Interviewer: What surface does this minibinder cover on its target, an archaeal HTH arsR-type domain-containing protein?

Target: MDGDEIPPLDRVLSSSGRIRILTLLSKVEQLHLTEIAKRTDQNYSATERHLSDLSQAGIVEERDYGRVRVFKLNLNNDRAKLLHELILRWNHNQEAGPIQAQA

Starting binder: SLPVDKRKLREYMAAFRRMNPEISDRLLRLAGKVASEAIENDDDGDDVMEEHASELEGYSPKEVRLFKSAAYYVFVLLGFDVAYEVEKAAQ

Modelled complex:
């Protein structure tokens, strides 16, 4: 363990597409790349680039299942754990959806 | 891409100003504009920031740092709101 190159949080959250990926991965154990792209409303190339950057930042890990690329939050990383908790709390506050329209 | 909820945009900008009353009105409005463009266009936040770099000419380094903090703050909160709606729509 060596902490010399931990990327700053603003680089982790620099894209709406990344925030959408992190939100999705907070609700599932793991998911393959094509499905991540579909559910986050992004093209495959953009999704792959975001996941590569998040993996380099240690926030996401890739699992190799042969022909499919699978990703999950790296909950052994303290920043990933904090992001996970934040996202869960954010979404809990919005659980009622539009019918309770809030602010 | 989903349109930005303007009421939430104004609320997040007002919250930032309450925490940072020294930010100028112009820089706060620019921060909100940059944040909403990044969301609406589904662009990289760094790229949108660079497109607006000329509008920061003449401001001190401290003012520029405060602007960037404001833009990031508003962007992240709007981003989580949009991410919730996108995931909800995809179920």
């Amino acid at each position: 363990m060596d902490g010399d190159e931990i990327p700053p949080l603003d680089r982790v959250l620099s894209s709406s597409g990344r925030i959408r990926i992190l939100t999705l991965l907070s609700k599932v154990e793991q998911l393959h790349l094509t499905e991540i792209a579909k559910r986050t409303d992004q093209n495959y190339s953009a999704t792959e680039r975001h996941l590569s950057d998040l993996s380099q930042a240690g926030i996401v890990e890739e699992r190799d299942y042969g022909r499919v690329r699978v990703f999950k939050l790296n909950l052994n990383n303290d920043r990933a754990k904090l992001l996970h908790e934040l996202i869960l709390r954010w979404n809990h506050n919005q659980e009622a959806g539009p019918i309770q329209a809030q602010a | 891409s989903l349109p930005v909820d303007k009421r939430k945009l104004r609320e997040y900008m007002a919250a930032f100003r309450r925490m940072n009353p020294e930010i100028s009105d112009r820089l706060l409005r620019l921060a909100g504009k940059v944040a909403s463009e990044a969301i609406e266009n589904d662009d990289d936040g760094d790229d949108v920031m660079e497109e607006h770099a000329s509008e920061l000419e003449g401001y001190s380094p401290k003012e520029v740092r405060l602007f960037k903090s404001a833009a990031y703050y508003v962007f992240v909160l709007l981003g989580f709101d949009v991410a919730y709606e996108v995931e909800k729509a995809a179920q």

Designer: A largely helical face. The target's Leu13, Ile19, Leu86, Ile87 and Trp90 form a hydrophobic patch, bordered by serines 14 to 16 and by Arg20, Lys27 and Arg39. The binder lays its fourth helix across it. All structures and binding outcomes here are computed, and none has been tested experimentally.

Interviewer: Each mutant is compared with the template, the best design so far. How does Phe75→Tyr + Phe80→Asp + Tyr84→Leu fare?

Designer: It scores far below the template, with no reliable binding mode. The binder's Phe75 normally covers the target's serines and Ile19, Phe80 sits in the hydrophobic patch, and Tyr84 meets Asn91 and Gln94. Burying aspartate's charge is probably costly, but the three edits can't be separated.

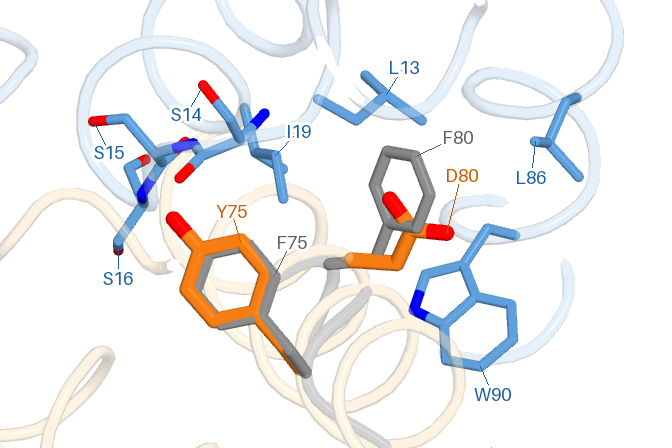
Phe80→Asp and Phe75→Tyr overlaid on the template's pose near Ser14, Ile19 and Trp90, with old side chains gray, new ones orange and target residues blue. Throughout, dashed lines are the polar contacts of just the one model drawn; the text counts only contacts that most of the models share.

Interviewer: What about Arg7→Ser?

Designer: Predicted affinity holds level. Neither side chain makes lasting contact with the target from this spot in the first helix, so the template stays.

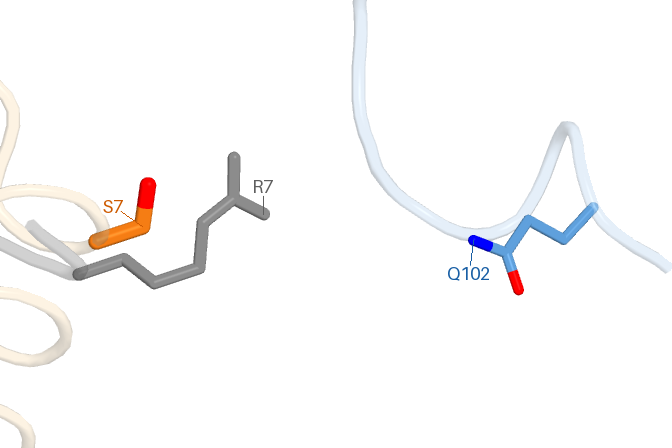
Arg7→Ser, with the target's Gln102.

Interviewer: And Lys8→Tyr + Gly45→Ser + Ala83→Ile?

Designer: That mutant is predicted to bind much more weakly, and its placement is uncertain. In the template, Lys8 grazes the target's Gln94, Gly45 makes a backbone hydrogen bond with Ser14, and Ala83 nestles against Ile19, Arg20 and Thr23. Isoleucine may overfill that space, though it isn't tested alone.

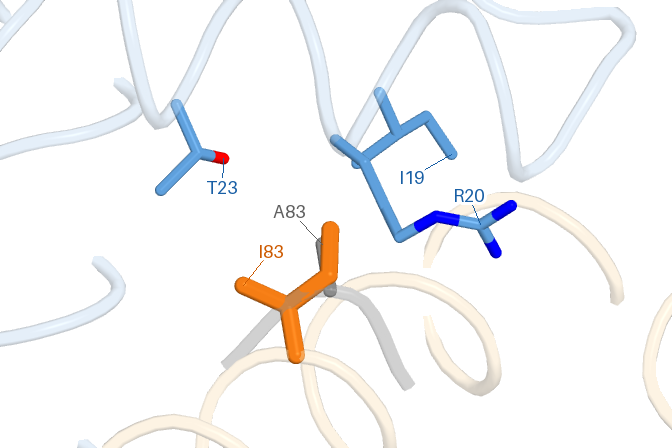
Ala83→Ile beside the target's Ile19, Arg20 and Thr23.

Interviewer: What does Lys88→Phe do?

Designer: It comes out behind in the prediction, without a dependable pose. Lys88, on the fourth helix, has no stable target contact to lose, so the contacts don't explain this.

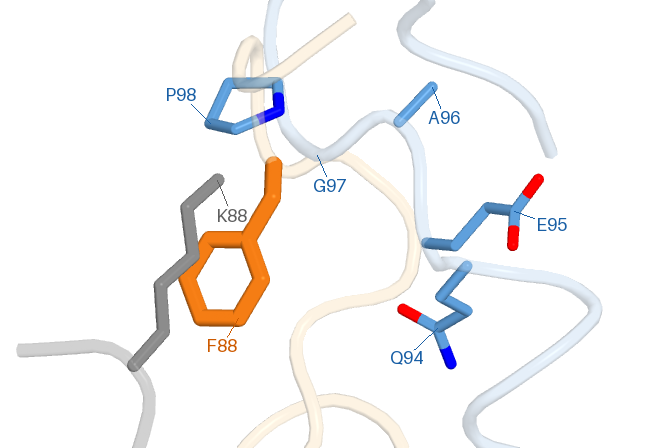
Lys88→Phe overlaid on the template's pose near the target's Gln94 to Pro98.

Interviewer: And Phe75→Gln by itself?

Designer: Predicted affinity falls sharply, and the model can't place the binder with confidence. The ring lies over the target's Ser14, Ser15, Ser16 and Ile19. I infer that a flexible amide is a poor substitute for that flat packing surface.

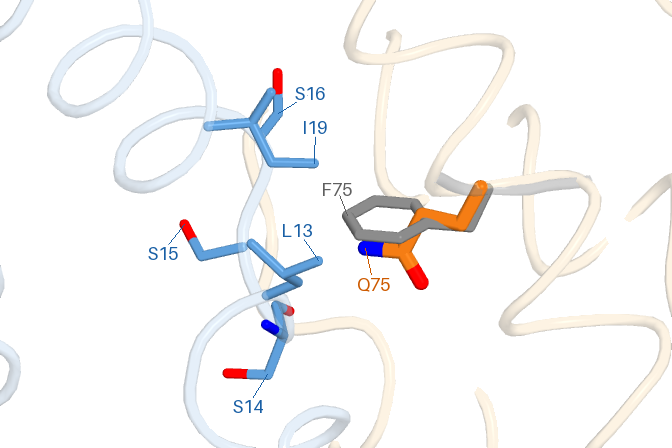
Phe75→Gln overlaid on the template's pose, with the target's Leu13 to Ser16 and Ile19.

Interviewer: How about Asp44→Glu + Phe80→His + Ala90→Val?

Designer: It scores far below the template, and no clear pose emerges. The binder's Asp44 and Ala90 only brush the target's Ser14 and Arg39, respectively. Suspicion falls on the polar histidine replacing Phe80 in the hydrophobic patch, though the others could contribute.

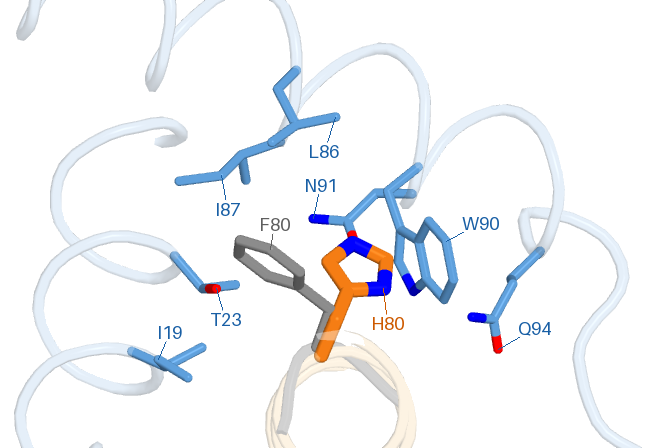
Phe80→His overlaid on the template's pose among the target's Ile19, Leu86, Ile87 and Trp90.

Interviewer: What happens with Arg7→Asp + Glu11→Phe + Phe80→Asn?

Designer: It comes out far behind in the prediction, with no trustworthy docking. Arg7 and Glu11 have no persistent target partners, so asparagine at 80 is the likeliest cause: its amide would give up water for mostly nonpolar neighbours. Effects on the binder's first helix remain possible.

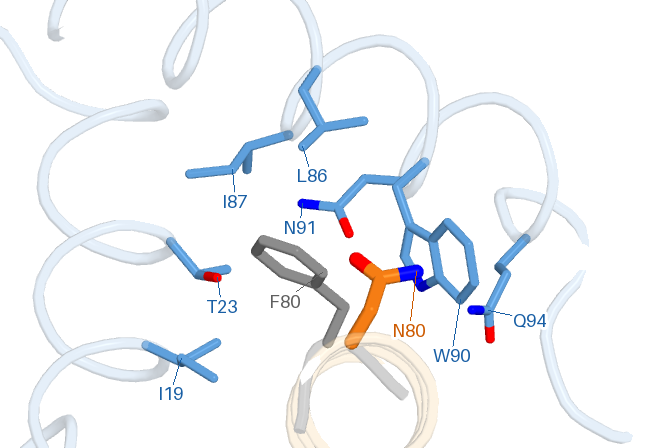
Phe80→Asn overlaid on the template's pose, with the target's Ile19, Leu86, Ile87 and Trp90.

Interviewer: And Val86→Gln?

Designer: The mutant is predicted to bind more weakly, and its pose is unresolved. The binder's Val86 rests against the target's Arg20 and Thr40. Even polar residues offer carbon surfaces, which a compact valine may fit better than a longer polar chain.

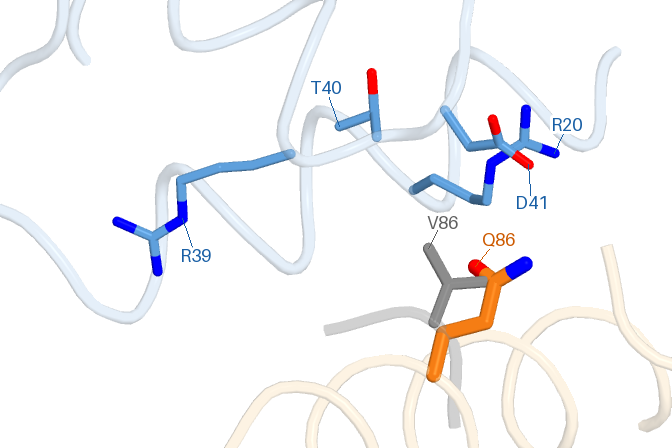
Val86→Gln overlaid on the template's pose near the target's Arg20, Arg39, Thr40 and Asp41.

Interviewer: What of Lys88→Arg?

Designer: It scores about the same. Arginine keeps the charge and likewise finds no regular partner. Elsewhere, the binder's Glu87 trades packing against the target's Lys27 for a salt bridge with it, and Tyr72 slips off Leu13. The template is unchanged.

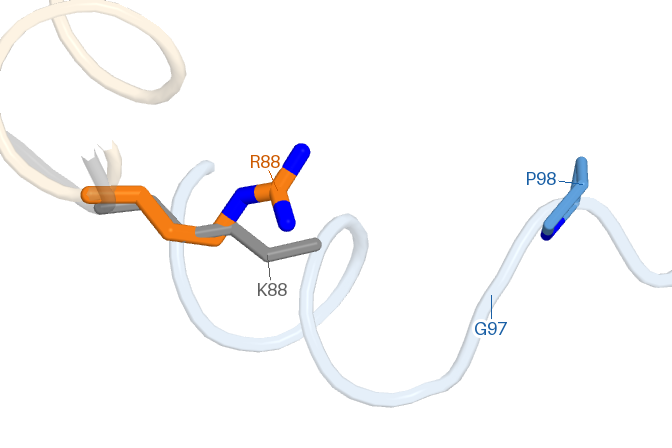
Lys88→Arg, with the target's Gly97 and Pro98.

Interviewer: How does Lys8→Leu + Ile39→Gln + Phe80→Tyr do?

Designer: Predicted affinity falls steeply, leaving no credible pose. The binder's Lys8 and Ile39 make only glancing contacts, with Gln94 and Ser16 respectively. Tyrosine adds bulk and a hydroxyl in the hydrophobic patch, a plausible problem that this combination can't confirm.

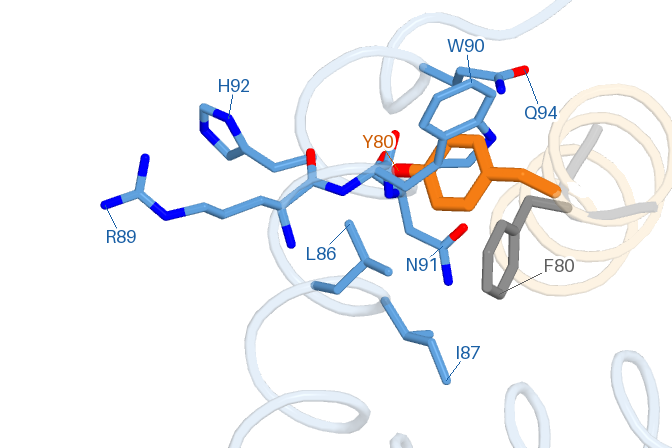
Phe80→Tyr overlaid on the template's pose near the target's Leu86, Ile87 and Trp90.

Interviewer: And Asp46→Tyr?

Designer: It scores far above the template and replaces it. Asp46, in the third helix, has no consistent target contact, whereas tyrosine hydrogen-bonds to the target's Asp10 and packs against Arg11 and Ser14. Its reach seems to extend the interface, and removing a negative charge near Asp10 may help. The binder's Asp44 also gains a hydrogen bond to Ser14 and a salt bridge with Arg18, and Glu87 picks up Leu24, although Tyr72 loses Leu13.

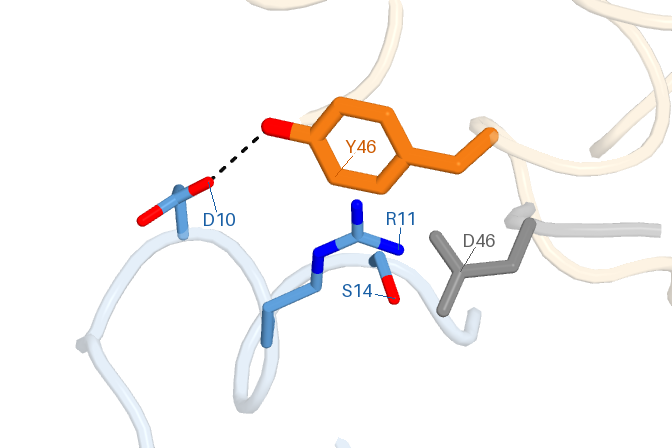
Asp46→Tyr with the target's Asp10, Arg11 and Ser14.

Interviewer: What does Phe80→Leu do on that template?

Designer: It is predicted to bind more tightly, and is carried forward. Leucine keeps the target's Ile19, Leu86 and Trp90 but gives up Ile87, while the binder's Tyr72 regains Leu13 and Phe75 picks up Ser16 again. A smaller hydrophobic residue may let the helix settle better. All the earlier replacements here were polar, so the patch seems to favor nonpolar character without requiring a ring.

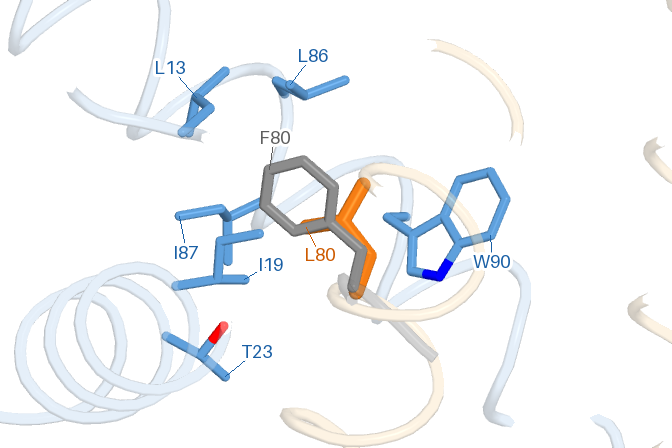
Phe80→Leu among the target's Ile19, Leu86, Ile87 and Trp90.

Interviewer: And Gly45→Leu + Phe75→His + Ala90→Ser?

Designer: That comes out ahead in the prediction, so all three enter the template. Leu45 keeps the backbone hydrogen bond to the target's Ser14 and adds packing there. His75 still covers Ser14 and Ser15, loses Ser16, and hydrogen-bonds to the backbone of Leu13. Unlike glutamine, it offers polarity while retaining a ring. Ser90 adds a hydrogen bond to its packing against Arg39, while Tyr46 loses packing on Asp10. No single edit can take the credit.

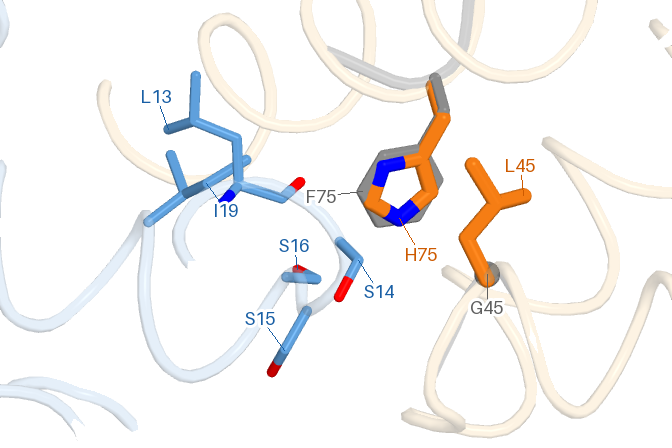
Phe75→His and Gly45→Leu beside the target's Leu13, Ser14, Ser15 and Ser16.

Interviewer: How about Tyr84→Glu?

Designer: Predicted affinity falls a long way. Tyrosine lies against the target's Asn91, Gln94 and Glu95, but glutamate holds none of them and may be repelled by Glu95. The binder shifts, breaking the hydrogen bonds from its Asp81 to Gln94 and its Ser90 to Arg39. The ring probably helps brace the helix.

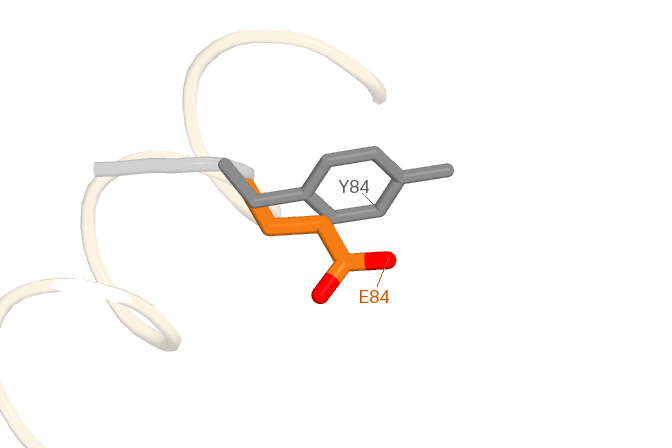
Tyr84→Glu, with the old binder overlaid on the new pose and no target residue near enough to draw.

Interviewer: And Ile39→Gln alone?

Designer: It comes out even in the prediction and isn't kept. From the second helix, glutamine turns a faint contact with the target's Ser16 into a hydrogen bond, but the binder's His75 loses its bond to Leu13. The two changes may cancel.

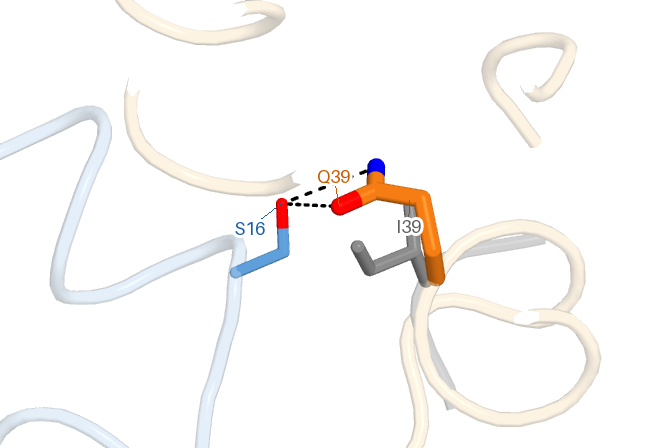
Ile39→Gln beside the target's Ser16.

Interviewer: What about Val86→Arg?

Designer: It scores below the template. Arginine still touches the target's Arg20 but exchanges Thr40 for Asp41. The binder's Glu87 loses Leu24, and Ser90 loses its hydrogen bond to Arg39. As with glutamine, a long polar chain seems to fit poorly, and positive charge beside two arginines may add to the cost.

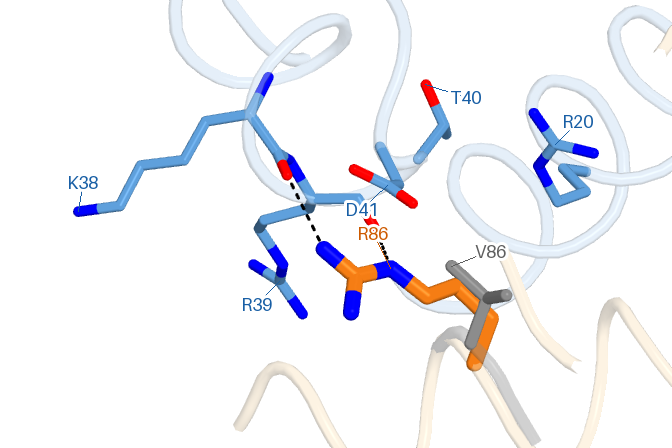
Val86→Arg with the target's Arg20, Arg39, Thr40 and Asp41.

Interviewer: Which design is best overall?

Designer: The one carrying Gly45→Leu + Asp46→Tyr + Phe75→His + Phe80→Leu + Ala90→Ser. It scores far above the start, with a confidently predicted interface.

Final binder: SLPVDKRKLREYMAAFRRMNPEISDRLLRLAGKVASEAIENDDDLYDVMEEHASELEGYSPKEVRLFKSAAYYVHVLLGLDVAYEVEKASQ

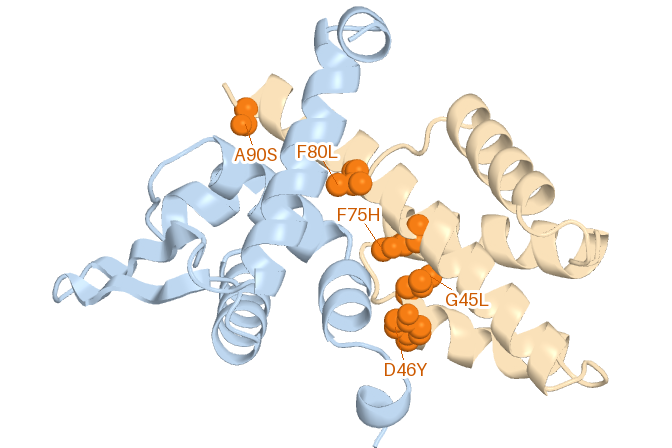
The final complex, with the target pale blue, the binder pale orange and side chains that differ from the start as orange spheres.

Interviewer: So what does this target want from a binder?

Designer: The predictions favor a nonpolar centre on the fourth helix: leucine at 80, with Val76 and Leu77 covering the target's Leu13 and Trp90. They favor compact residues at 83 and 86, and rings at 75 and 84. Around the target's Ser14, the binder's Tyr46 brings the largest gain, while Leu45 and His75 are supported only as a set with Ser90.

At the rim, the best design sets Asp42, Asp44 and Glu87 against the target's Arg20, Arg18, and Lys27 and Arg39, respectively, with Asp81 hydrogen-bonding to Trp90 and Gln94. The predictions argue against glutamine at 75, glutamate at 84, long polar chains at 86, phenylalanine at 88 and, less directly, polar side chains at 80.